Side-chain substitutions in a minibinder against a Clostridium DUF3783 protein

The target was a DUF3783 domain-containing protein from Clostridium: MSRPCIIICNFNDKEAKLLKTYGSMMGLKDQIRVNWTNGNTLVKDILEDNISSECEEEIRDRAIIFNDLPNMKVSMFIDNMKKMRIAPAMKAIVTETSINWTLSHLLKNLIEERKAERQGREAKHIEE

The starting design was a 64-residue minibinder: SKKLEESEELIKMFLDVAKQFIEHEVRAVVEGGDDVDDALSRLQKSLSQAGSVELKALRDILTQ

Folding the sequences together gives this model.
Amino acid sequence: MSRPCIIICNFNDKEAKLLKTYGSMMGLKDQIRVNWTNGNTLVKDILEDNISSECEEEIRDRAIIFNDLPNMKVSMFIDNMKKMRIAPAMKAIVTETSINWTLSHLLKNLIEERKAERQGREAKHIEE
Amino acid sequence: SKKLEESEELIKMFLDVAKQFIEHEVRAVVEGGDDVDDALSRLQKSLSQAGSVELKALRDILTQ
Repeated sequence: MSRPCIIICNFNDKEAKLLKTYGSMMGLKDQIRVNWTNGNTLVKDILEDNISSECEEEIRDRAIIFNDLPNMKVSMFIDNMKKMRIAPAMKAIVTETSINWTLSHLLKNLIEERKAERQGREAKHIEE
Repeated sequence: SKKLEESEELIKMFLDVAKQFIEHEVRAVVEGGDDVDDALSRLQKSLSQAGSVELKALRDILTQ
């Protein structure tokens, strides 16, 4: 049912260890580690530890996905992540919609959101 | 093993977390009007939790 946790995706071993230690300091001890080879696994199945190694696409972008956490803890984690020497990561919160998506579909949506934001800023500057 | 380098990174993590916990509770009192004793009680618990994690991680580094 409720599982306050974070899902960390596509981090190397050193980065994952840092995130685990840091999250534990903040009371975010429950972390689920996945990577692009788990792309066909539904987010809801990840949250139940039912993770398969089936995928159709190699999406290597780093992502952190927050589930059922207070906003203060999410904000603290994000702020402190910026201080760590870890590659930039896309960030998402699990929703009633995205919980039914595959990991790959979630990652593709985040990539498209990032692209749309960049294009919108560029188009605005050109017009002005 | 680079035990000294690992311990330095651990120290930096703890200081960053501690700073944020302190800033959060100070703001809760100053800007939010929270009771000082309640805020300091929460801060003590948060720092103790972070410190326990720090010591466990340090033990692991030193006994590798």

The target site was largely helical and rich in methionine. Its helices supplied L18, T21, Y22, S24, M25 and M26, together with M72, M76, N80 and K83, while G27, M84 and R85 lay in loops. Two binder helices faced this surface.

All structures and binding outcomes here were predicted in silico, and none was measured. Each round made one substitution in the baseline, the best design up to that point.

Round 1. Q at position 20, in binder helix 1, lay against target N80 and hydrogen-bonded to it. Predicted binding after a Q to R substitution was far worse than that of the baseline. No reliable bound pose emerged, possibly because arginine was too long for the space beside N80.

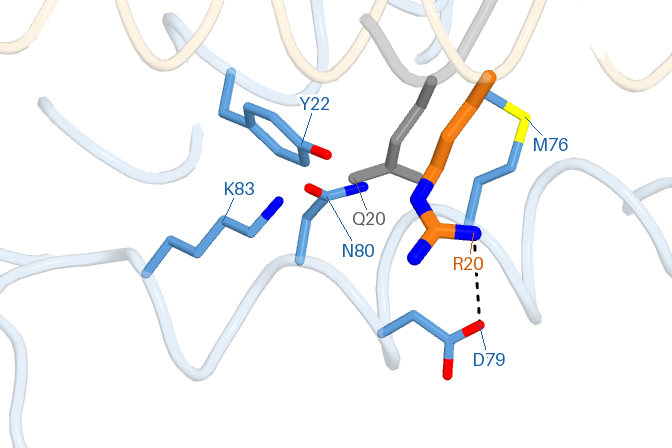
Q to R at position 20, with the old side chain in gray, the new one in orange, and target Y22, M76, D79, N80 and K83 in blue. In every panel, a dashed line is a polar contact in that particular model; the description keeps to bonds found in a majority of the models.

Round 2. F to G at position 21, in helix 1, removed a ring that rested on target M76. In this variant, predicted recognition of the target was poorer than in the baseline. The complex could not be modelled with confidence. Glycine offers no side chain for packing and tends to destabilize helices, and either effect could have contributed.

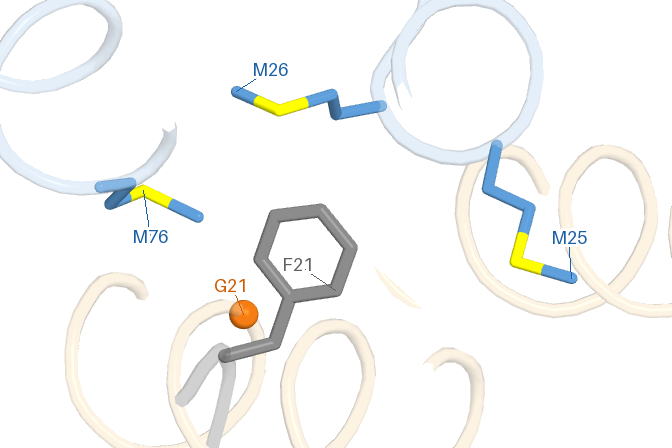
F to G at position 21, with target M25, M26 and M76.

Round 3. F at position 14, in helix 1, only grazed target M25. When F to V was introduced, the predicted complex was much weaker, and its geometry was uncertain. So slight a contact did not explain the loss, although the ring may have supported the binder's own fold.

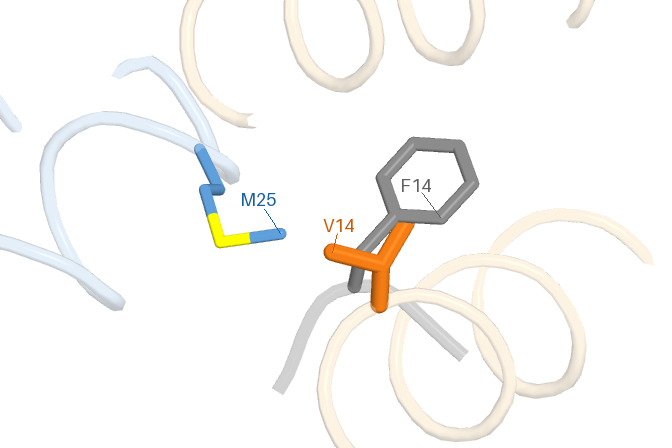
F to V at position 14, with target M25.

Round 4. H to N at position 24, in helix 1, replaced a ring packed against target M72. By prediction, this left the binder holding the target far less tightly. No dependable pose was found, but the smaller amide may have been unable to cover the methionine as the ring had.

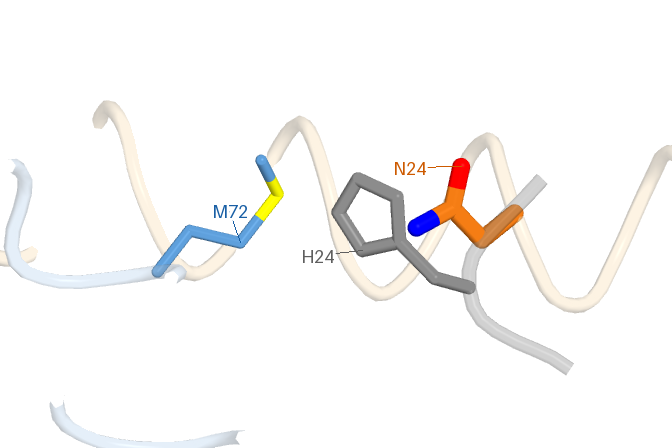
H to N at position 24, with target M72.

Round 5. Q to K at position 20 exchanged the amide bonded to target N80 for an amine. Against the baseline, this was predicted to make a much poorer binder, with no clear placement on the target. As with arginine, a long cationic side chain seemed ill suited to a spot near target K83.

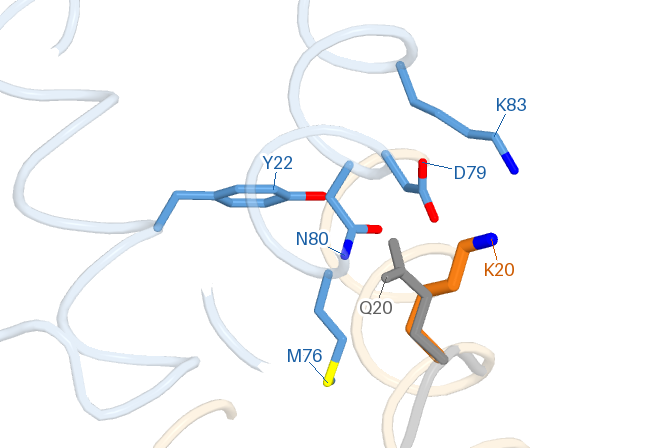
Q to K at position 20, with target Y22, M76, D79, N80 and K83.

Round 6. Q at position 49, in helix 2, hydrogen-bonded to the backbone of target M25. Computed binding after Q to M was far worse than that of the baseline. The pose was unresolved, so a preference for a polar side chain here could only be suspected.

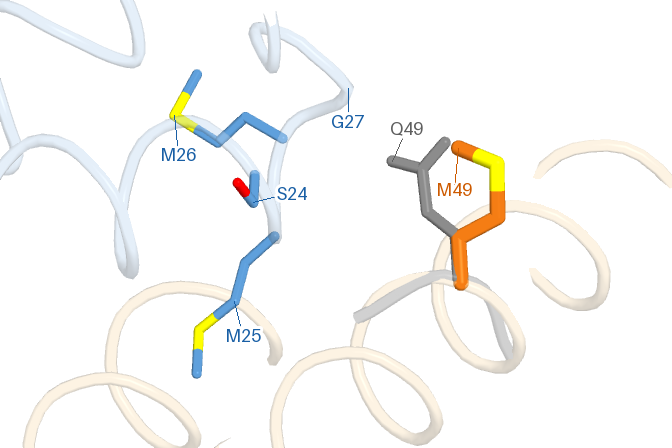
Q to M at position 49, laid onto the baseline pose, with target S24, M25, M26 and G27.

Round 7. F to S at position 21 put a small hydroxyl side chain in place of the ring on target M76. Modelled recognition was far poorer than in the baseline, and no trustworthy pose resulted. Taken with glycine, this suggested that the position needed a large nonpolar surface.

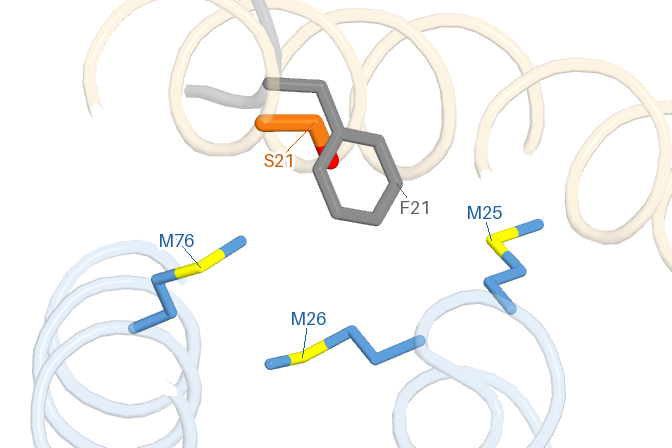
F to S at position 21, with target M25, M26 and M76.

Round 8. A at position 50, in helix 2, made marginal contact with target M25. When A to K was introduced, the predicted complex was much weaker. Its arrangement was uncertain, but a long, charged side chain plausibly found neither room nor a polar partner beside the methionine.

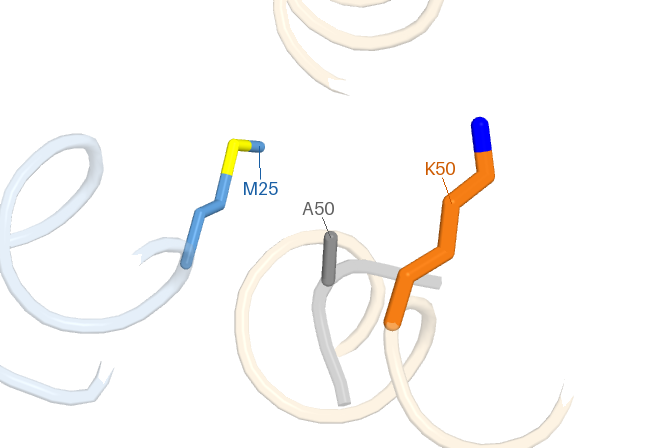
A to K at position 50, superimposed on the baseline pose, with target M25.

Round 9. M to F at position 13, in helix 1, altered a residue nestled among target L18, T21, Y22 and M25. The variant was expected to bind far less tightly and could not be placed reliably. A rigid ring probably could not follow a contour that flexible methionine had fitted.

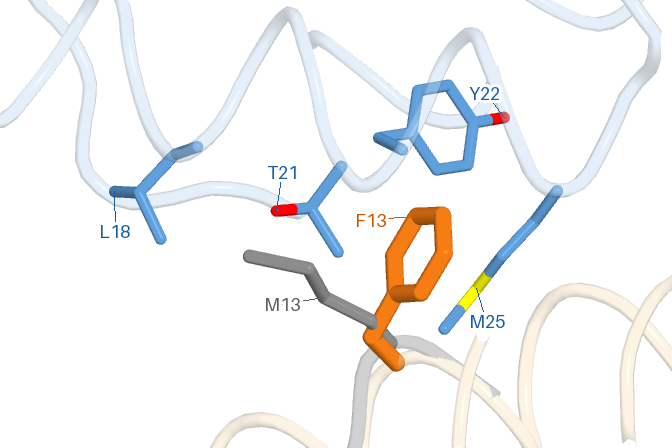
M to F at position 13, laid onto the baseline pose, with target L18, T21, Y22 and M25.

Round 10. L to N at position 10, in helix 1, changed a residue that brushed target T21 and M25. Against the baseline, the prediction was a far poorer binder, without a credible pose. Those light contacts hardly accounted for it. Asparagine, polar and a poor helix former, may have unsettled the binder itself.

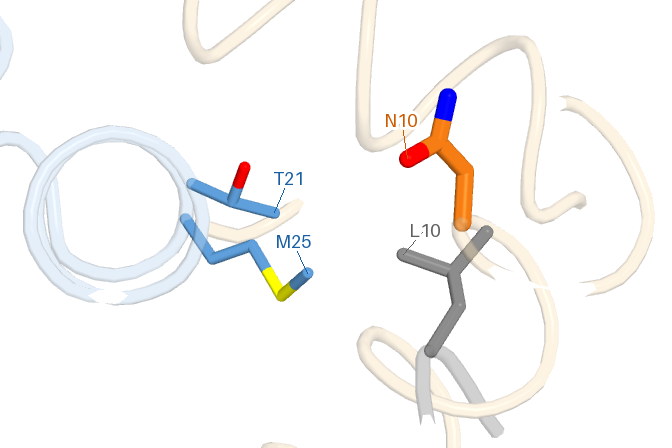
L to N at position 10, with target T21 and M25.

Round 11. E at position 54, in helix 2, leaned on target M25. Predicted binding after E to W was on par with that of the baseline, which remained the starting design. Tryptophan scarcely touched M25. Elsewhere, binder D16 gained a hydrogen bond to target Y22, and binder Q20 packed against target M76 and bonded to its backbone. These additions brought no evident net benefit.

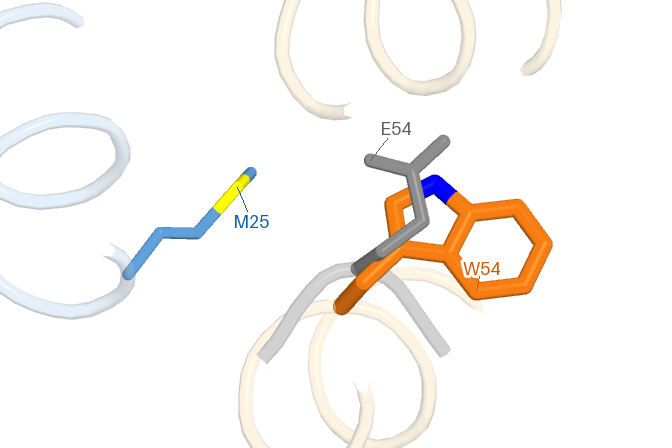
E to W at position 54, with target M25.

Round 12. Q to S at position 20 shortened the side chain that touched and hydrogen-bonded to target N80. Predicted recognition was greatly improved, and the variant became the baseline. Serine kept a hydrogen bond to N80 and packed against target M76. Binder K12 gained a hydrogen bond to the backbone of target K83, binder D16 bonded to target Y22, and binder F21 reached target M26. A small polar residue apparently let helix 1 settle more closely onto the site.

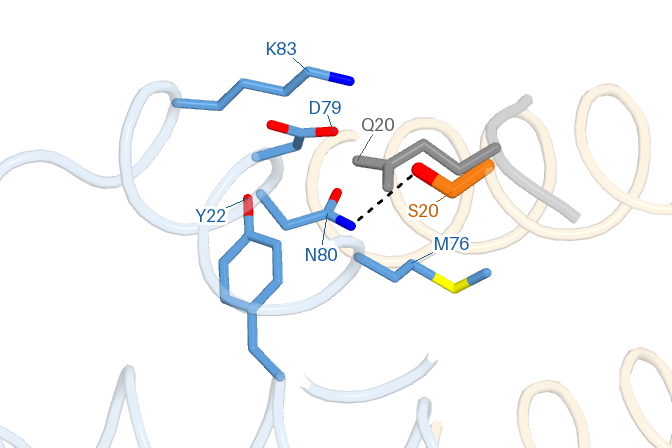
Q to S at position 20, with target Y22, M76, D79, N80 and K83.

Round 13. V at position 53, in helix 2, sat against target S24 and M25. When V to A was introduced, the predicted strength of the complex was little different, and valine was retained. Alanine met the same residues, while binder L10 now packed against target M25. The extra bulk of valine seemed dispensable.

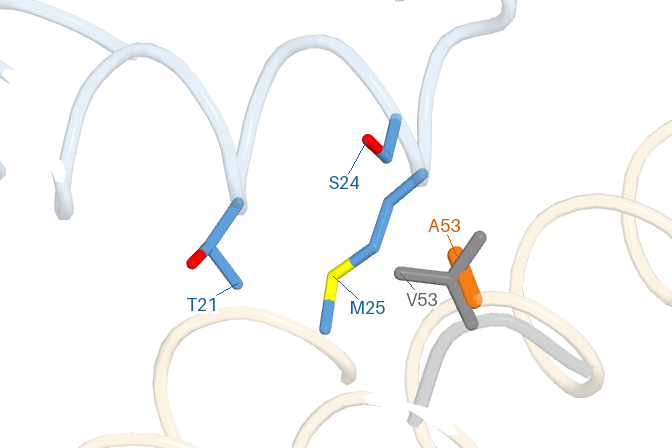
V to A at position 53, with target T21, S24 and M25.

Round 14. L to I at position 10 reshaped the side chain that skimmed target T21 and M25. The variant was expected to bind about as tightly as the baseline and was not carried forward. Isoleucine made the same faint contacts. Set beside the asparagine result, this suggested that nonpolar character mattered more than exact shape.

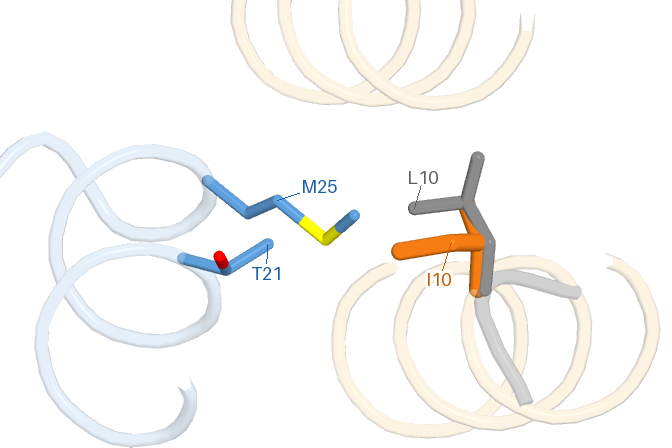
L to I at position 10, with target T21 and M25.

Round 15. S to L at position 20 replaced the serine that touched target M76 and bonded to target N80. Against the baseline, this was predicted to give a much poorer binder, and its pose was in doubt. Leucine added bulk and had no side-chain group for hydrogen bonding, consistent with a cramped position that preferred a small polar residue.

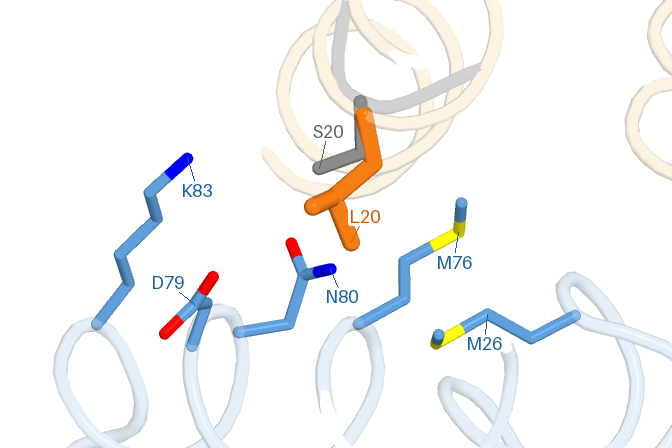
S to L at position 20, superimposed on the baseline pose, with target M26, M76, D79, N80 and K83.

Round 16. D at position 16, in helix 1, hydrogen-bonded to target Y22 and lay against target K83. Predicted binding after D to I was better than that of the baseline, and the substitution was kept. Isoleucine packed against target N80, K83 and M84, and binder M13 also reached M84. The added nonpolar contact presumably outweighed losing both the bond to Y22 and that between binder K12 and the target K83 backbone.

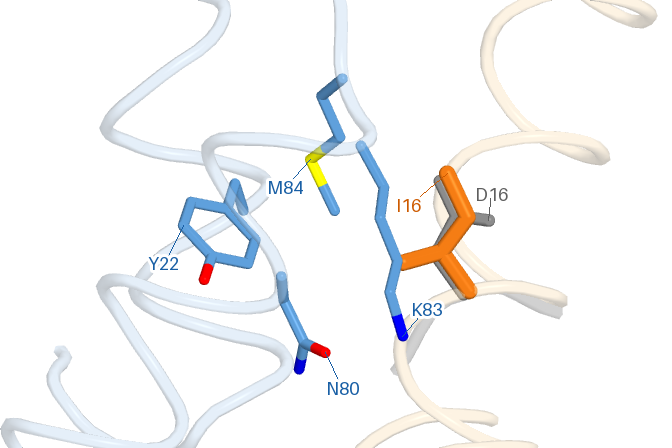
D to I at position 16, with target Y22, N80, K83 and M84.

Round 17. F to L at position 21 put an aliphatic side chain where the ring had spanned target M26 and M76. Computed recognition was poorer than in the baseline, so phenylalanine stayed. Leucine only grazed M76, and binder Q49 lost its bond to the target M25 backbone. Hydrophobicity alone appeared insufficient without the reach of the ring.

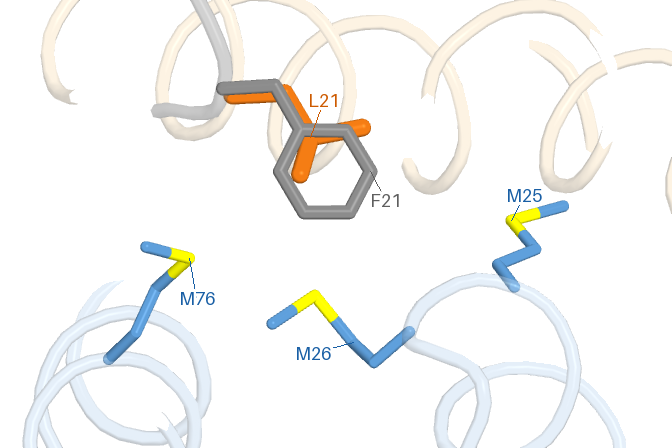
F to L at position 21, with target M25, M26 and M76.

Round 18. E at position 54 made only light contact with target M25 in this baseline. When E to L was introduced, the predicted complex was tighter, and the variant became the baseline. Leucine packed against M25, although binder M13 lost its contact with target L18. A medium-sized aliphatic group probably suited the methionine better than charged glutamate or bulky tryptophan, though tryptophan had been tried in an earlier baseline.

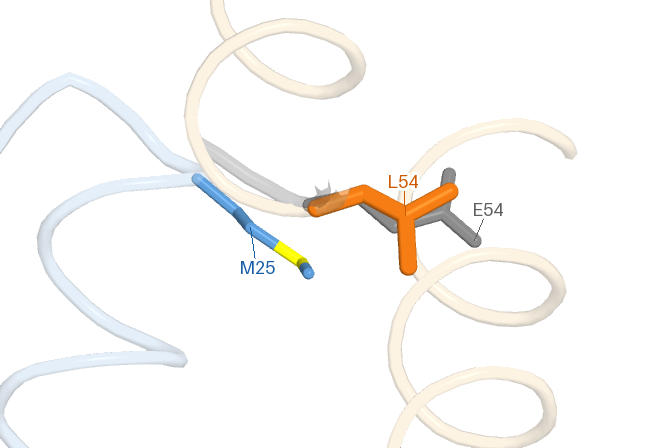
E to L at position 54, with target M25.

Round 19. Q to E at position 49 turned the amide bonded to the target M25 backbone into a carboxylate. By prediction, the binder held the target about as tightly, and glutamine was retained. Glutamate made no persistent contact with the target. The hydrogen bond therefore seemed dispensable, at least in this baseline, and its loss alone was unlikely to explain the methionine result.

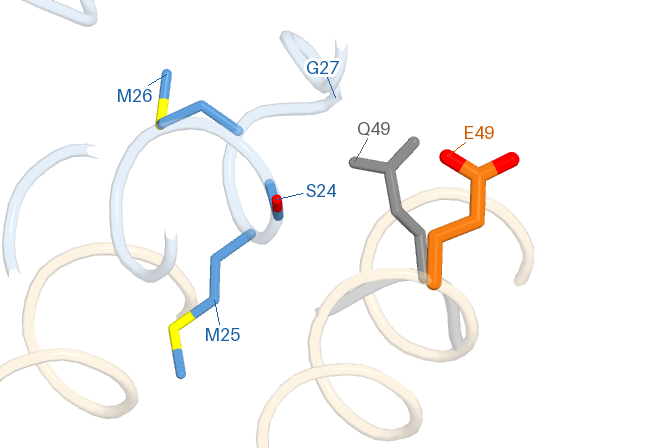
Q to E at position 49, with target S24, M25, M26 and G27.

The best design overall combined Q to S at position 20, D to I at position 16 and E to L at position 54. It was predicted to bind far better than the starting design, and its interface was modelled with confidence.

Its sequence was: SKKLEESEELIKMFLIVAKSFIEHEVRAVVEGGDDVDDALSRLQKSLSQAGSVLLKALRDILTQ

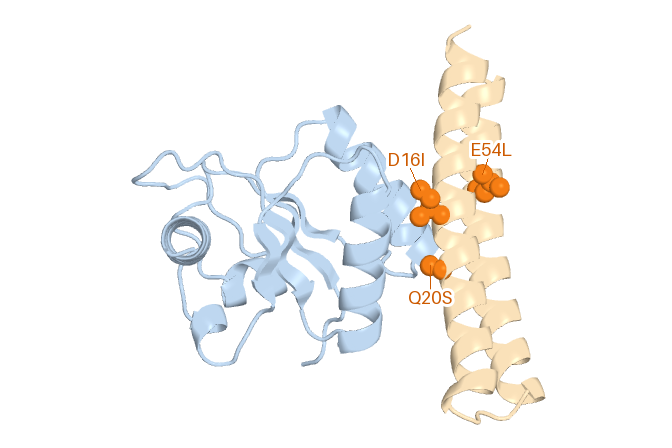
The whole final complex, with the target in pale blue, the binder in pale orange and the side chains that differ from the start as orange spheres.

For this target, the predictions favored closely fitted nonpolar side chains over the methionines, with a small polar residue facing N80. On binder helix 1, that meant serine at position 20 for the hydrogen bond, isoleucine at 16 against target N80, K83 and M84, and flexible methionine at 13 against target T21, Y22, M25 and M84. Rings were preferred at binder F21, over target M26 and M76, and at binder H24, over target M72 and M76. Binder V17 also lay in the interface but was never varied.

Around target M25, the predictions favored keeping the binder's phenylalanine at 14 and alanine at 50, with leucine at 54. They accepted leucine or isoleucine at 10, valine or alanine at 53, and polar glutamine or glutamate at 49. They disfavored long or bulky residues at 20, a rigid ring at 13, smaller replacements for the rings at 14, 21 and 24, asparagine at 10, methionine at 49 and lysine at 50.